Fitting a minibinder to a plasmid stabilization protein

A tyrosine, next to last in the chain of this bacterial plasmid stabilization protein, lies at a site crowded with lysines and arginines. A 93-residue minibinder meets that site mainly with three strands. Every structure and verdict here comes from prediction, and none from measurement.

Target: MYKILIKKSAEKDIDGINEPYLSAIINDIESLKENPRNINVKKLVNKSNEYRLRVGDYRVLFFIEEEEKVIKISRVIHRKDAYK

Starting binder: QALLSLEELLALAEKSRSGALDEDDEATNEAVRAFLEEQFGPISFDDPGEEQAAPLEIEHGDRVYPFEFDFRIEGDRLRLLRVEADEKPASEQ

Each round makes swaps in the binder and compares the result with the working design, the best so far.

What happens with F71→V and D86→W? The pair is computed to be unfavorable. In the binder's second strand, valine no longer reaches target V45 as phenylalanine did. In the third, tryptophan lies against target R79 and K80 but cannot keep aspartate's salt bridge to R79. Binder E50 also lets go of target K43. Any of these losses could matter.

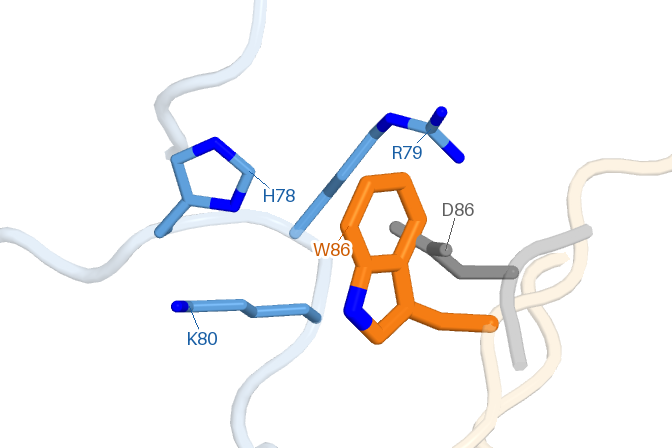
D86→W beside target H78, R79 and K80, with the old side chain gray, the new one orange and target residues blue. Throughout, dashed lines are the polar contacts of just the one model drawn; the discussion ignores those that don't recur across predictions.

How do E57→Q, R82→L and E84→R fare? They are far inferior by the score, and no reliable pose emerges. Binder E57 rested on target A82, binder R82 on target R54, and binder E84 bridged target R54 and R59. Putting arginine opposite two arginines is the likeliest problem, though it is not tested alone.

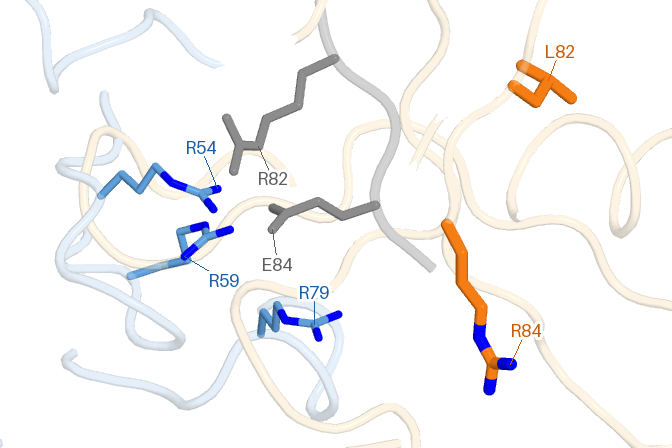
E84→R and R82→L, laid onto the earlier design's pose, near target R54, R59 and R79.

What does P66→V do in the second strand? The score stays about level. Valine leans on target K80 as proline did, suggesting that either compact nonpolar side chain suits the lysine's hydrocarbon stem. Binder P55 slips off target L44, and the starting design stays.

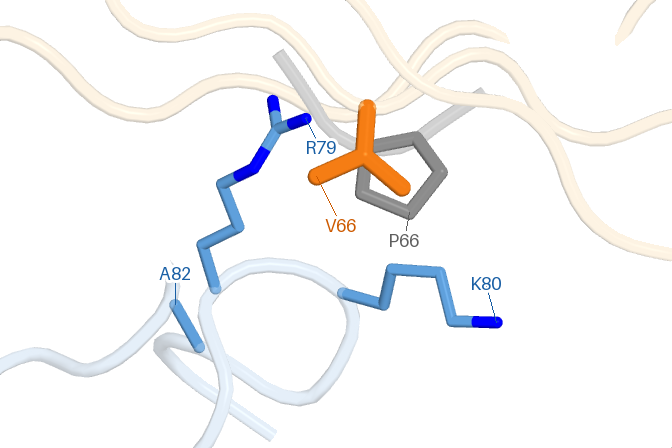
P66→V with target R79, K80 and A82.

What follows from E50→Q, E68→K and R82→W? The set is expected to hurt greatly, and the binder cannot be placed with confidence. Binder E50 paired with target K43, while binder E68 bridged target R52 and R59 and hydrogen-bonded to target Y83. Losing both acids and facing arginines with lysine probably outweighs anything tryptophan offers near target R54.

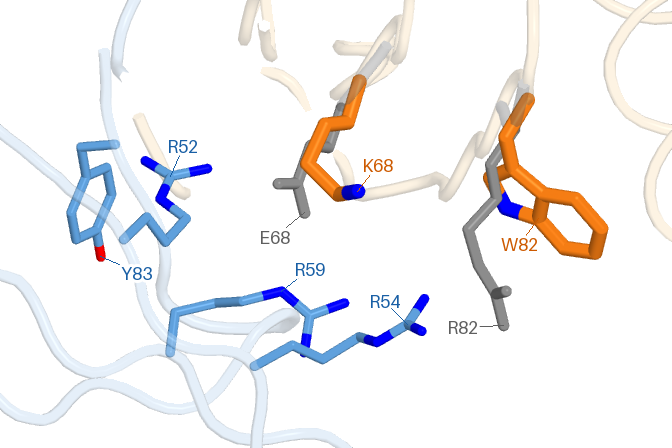
E68→K and R82→W with target R52, R54, R59 and Y83.

What about F71→M with E84→Q? This variant is inferior by the score. Methionine loses steady contact with target V45, although binder I43 now touches it. Glutamine hydrogen-bonds to target R59 and rests on target R79, but the salt bridges to R54 and R59 are gone. A neutral amide seems an incomplete substitute for the acid, though the swaps cannot be separated.

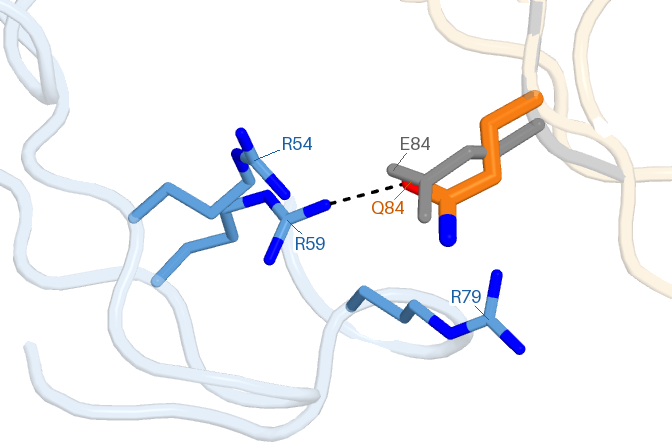
E84→Q among target R54, R59 and R79.

How does A53→E play out in the first strand? It is computed to be unfavorable. Glutamate keeps alanine's backbone hydrogen bonds to target K43 and V45, adding a salt bridge to target R52 and a hydrogen bond to target Y83. However, binder E68 loses its own bridge to R52, and binder Q52 and E57 lose contacts. The new acid apparently competes for an arginine that already has partners.

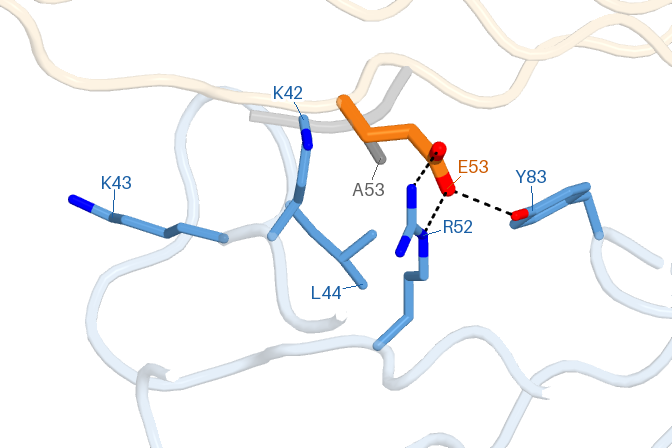
A53→E with target K42, K43, L44, R52 and Y83.

Where do Q52→I, P55→M and R82→F lead? The score is essentially unchanged. Isoleucine moves from target K43 to V45, which binder F71 vacates. Methionine trades proline's contacts with target L44 and Y83 for target R52 and a backbone hydrogen bond to target K84. Phenylalanine stays against target R54 without the like charge. Gains and losses may cancel, and nothing is carried forward.

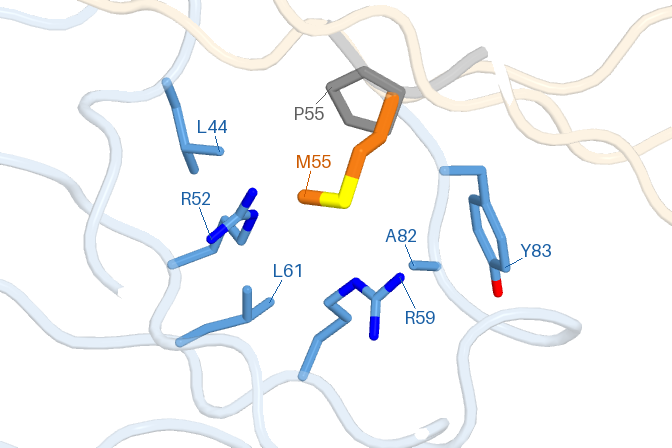
P55→M with target L44, R52, R59, L61, A82 and Y83.

What comes of Q52→E, P66→Y and D86→E? They are computed to be strongly unfavorable. Binder E52 bridges to target R52 and makes the backbone bonds to target K43 and V45 previously seen at position 53, suggesting that the strand has slid. Tyrosine loses proline's contact with target K80. The longer acid at 86 still pairs with target R79 but also leaves K80, as does binder K88.

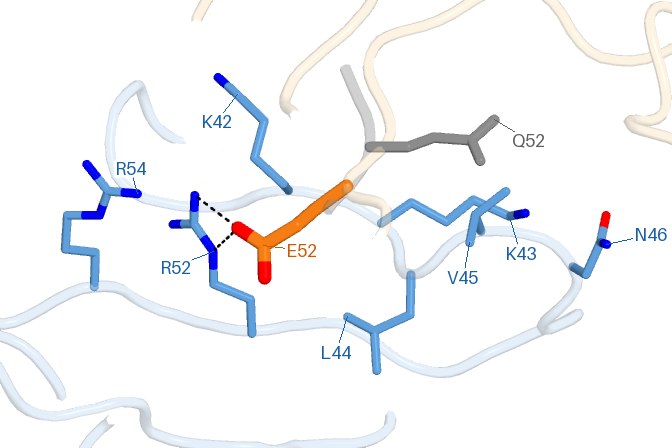
Q52→E with target K42, K43, V45 and R52.

How do Q52→R and A53→S compare? They are expected to hurt. Serine preserves alanine's backbone bonds and its contact with target R52. Arginine lies on target K43 as glutamine did, but brings positive charge beside positive charge. Repulsion is a plausible cause, although serine may contribute and binder E57 also leaves target A82.

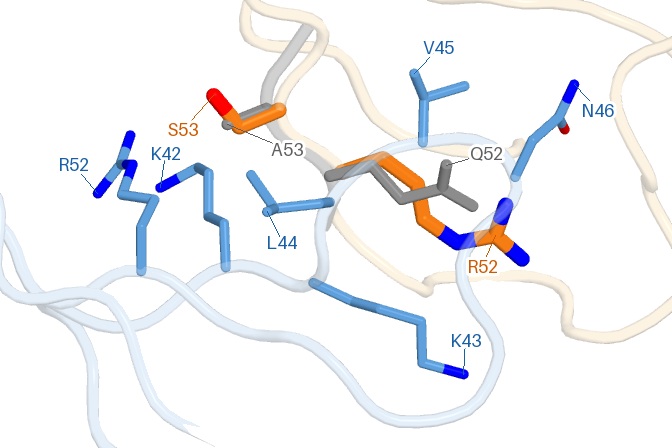
A53→S and Q52→R with target K42, K43, V45 and R52.

What is the effect of D70→G, D86→A and E92→R? The score falls sharply, with no dependable pose. Binder D70 paired with target R52 and binder D86 with target R79, whereas E92, in a binder loop, had no lasting contact. Removing two salt bridges is the natural explanation, and glycine may also loosen the second strand.

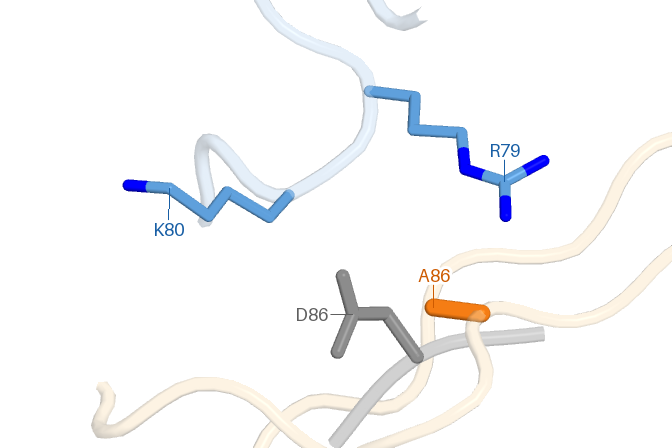
D86→A beside target R79 and K80.

And P66→E with E84→Y? This pair is far inferior by the score. Glutamate forms no bridge with target K80 and loses the contact proline had, so a nearby opposite charge is no guarantee of pairing. Tyrosine hydrogen-bonds to target R54 and touches target R79, but forfeits the ionic links to R54 and R59.

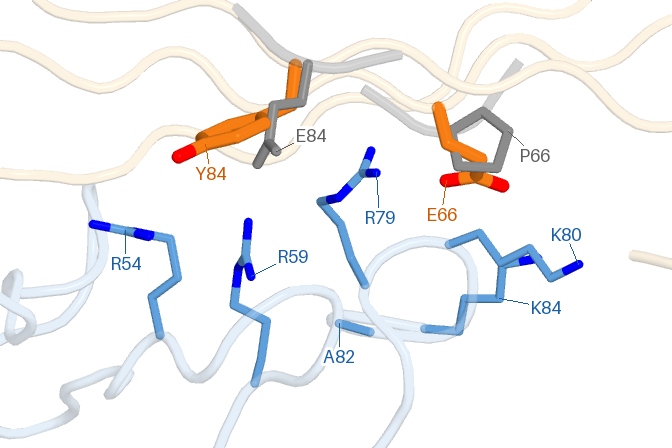
E84→Y and P66→E with target R54, R59, R79 and K80.

What do D70→F, F71→Y and E84→D produce? They are expected to hurt badly, and the prediction settles on no convincing arrangement. Phenylalanine removes an acid from target R52, tyrosine adds a hydroxyl to the ring that met target V45, and aspartate shortens the reach toward target R54 and R59. Without a pose, their shares remain unknown.

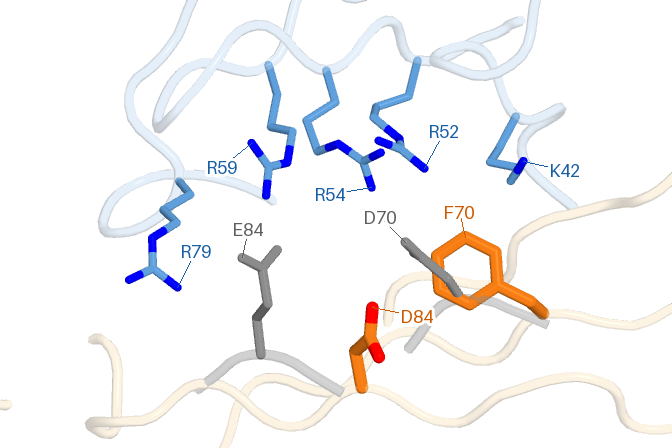
D70→F and E84→D with target K42, R52, R54, R59 and R79.

How do E50→Y and A53→L turn out? The computed effect is very unfavorable. Tyrosine abandons the salt bridge to target K43. Leucine keeps the backbone bonds and reaches target L44 and Y83, but binder Q52, P55 and E57 all lose contacts. As with glutamate, a larger residue at 53 may unsettle its neighbors.

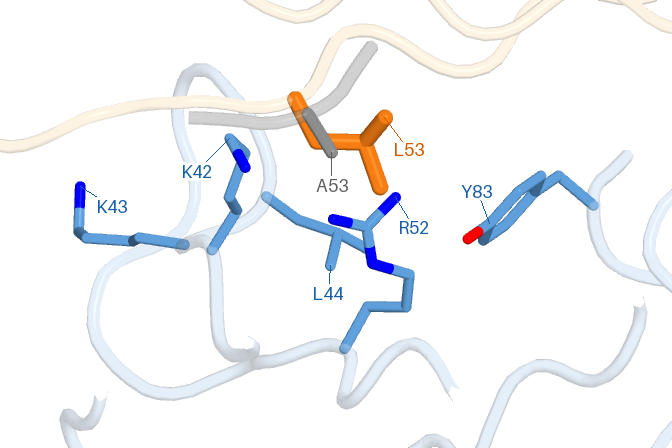
A53→L with target K42, K43, L44, R52 and Y83.

What results from P55→M with E57→S? The pair is superior by the score and becomes the working design. Methionine leaves target L44 and Y83 for target A82, and its backbone hydrogen-bonds to target K84. Unlike proline, it has a backbone NH to offer. Serine replaces glutamate's simple contact with a hydrogen bond to the A82 backbone. Together they appear to secure the target's tail, though the earlier variant containing M55 only drew level.

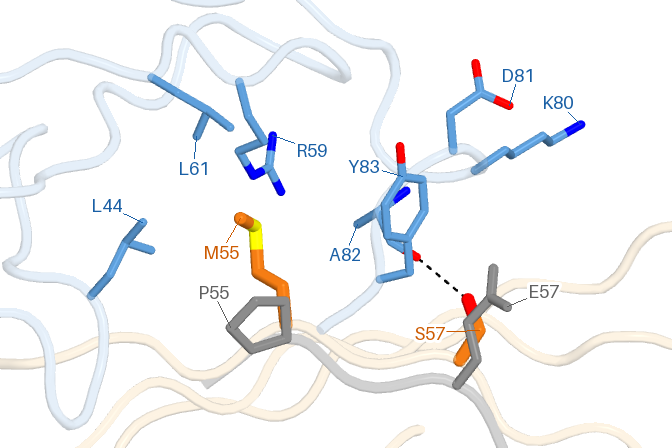
P55→M and E57→S with target L44, R59, L61, A82 and Y83.

What do M55→F, P66→A and E87→S bring? They are computed to be favorable, and all are carried forward. Phenylalanine spreads across target L44, R52, R59 and A82, although the backbone bond to target K84 disappears. Alanine keeps proline's contact with target K80 and may sit more easily in a strand. Serine, replacing a third-strand glutamate with no steady contact, only grazes K80. This round cannot apportion the credit.

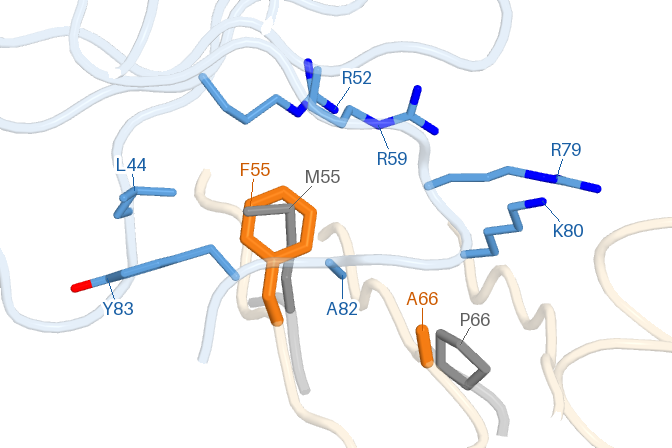
M55→F and P66→A with target L44, R52, R59, K80 and A82.

What if F55→M is made alone? It is expected to help, and it joins the working design. Methionine gives up target L44, R52 and R59, keeps A82 and reaches L61, while binder Q39 settles on target K84 and binder A53 on target K42. A flexible chain may fit this nonpolar spot better than a ring. The previous gain therefore probably came from A66, S87 or both.

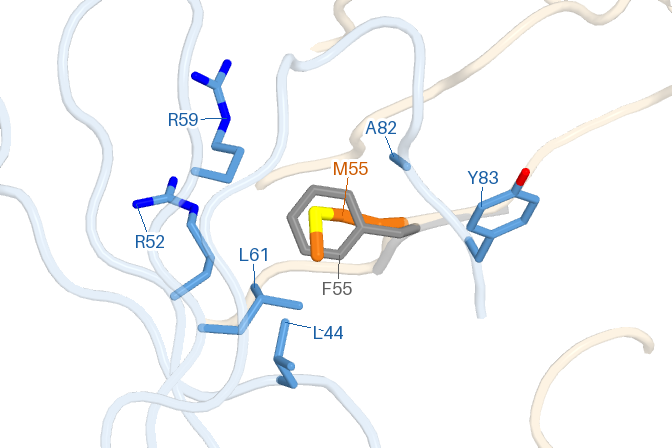
F55→M with target L44, R52, R59, L61 and A82.

How do Q39→E and F40→L fare in the binder's second helix? They are inferior by the score. Glutamine hydrogen-bonded to target K84, but glutamate makes no lasting contact despite its charge. Leucine retains the backbone bond to target N46 while losing the ring's contacts with target V45 and K84. New contacts at binder M55 apparently fail to compensate.

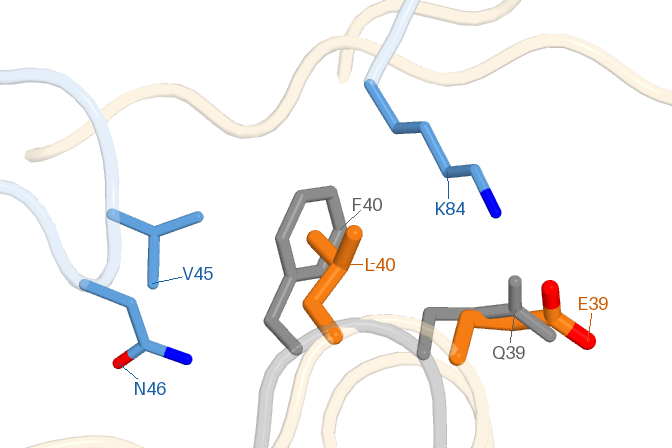
F40→L and Q39→E with target V45, N46 and K84.

What does L56→N change in the first strand? The swap is computed to be unfavorable. Leucine only brushed target A82, Y83 and K84, and asparagine still brushes the last two, so direct contacts explain little. The effect may be indirect: binder Q39 loses part of its hold on K84, even as binder S44 and D46 gain links to target N46 and K43.

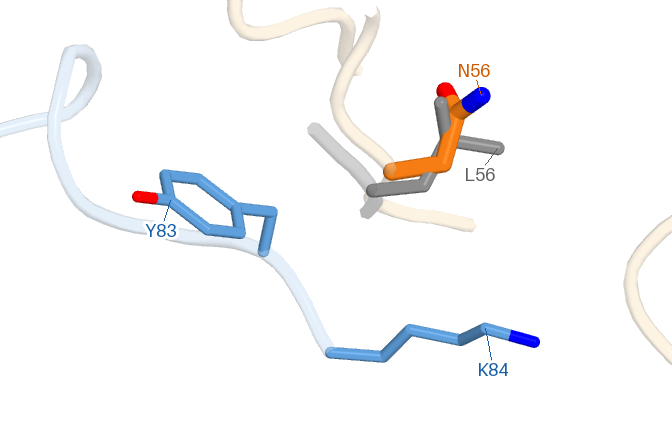
L56→N beside target Y83 and K84.

The best design overall carries P55→M, E57→S, P66→A and E87→S. It is far superior to the start by the score, and its interface is predicted with confidence.

Final binder: QALLSLEELLALAEKSRSGALDEDDEATNEAVRAFLEEQFGPISFDDPGEEQAAMLSIEHGDRVYAFEFDFRIEGDRLRLLRVEADSKPASEQ

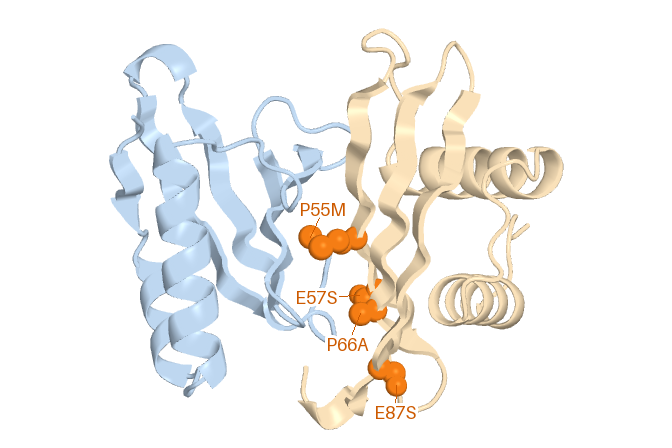
The final complex, with the target pale blue, the binder pale orange and side chains that differ from the start as orange spheres.

The predictions favor a binder that answers this target's arginines with well-placed acids. Binder E68, D70, E84 and D86 pair with the cluster of target R52, R54, R59 and R79, and binder E51 pairs with target K42. Every variant that altered 68, 70, 84 or 86 fared worse, though always alongside other swaps.

They also favor alanine at binder 53, where the backbone pairs with target K43 and V45, and methionine at 55 against target L61 and A82. Binder 66 suits a compact nonpolar residue beside target K80. Phenylalanines at 40 and 71 cover target V45, Q39 holds target K84, and leucine is preferred to asparagine at 56. The serines at 57 and 87 belong to the best design but are never tested alone.

The changes to avoid, by these predictions, are positive charge facing the target's basic residues, bulk at 53, and extra acids placed merely because a lysine or arginine is near.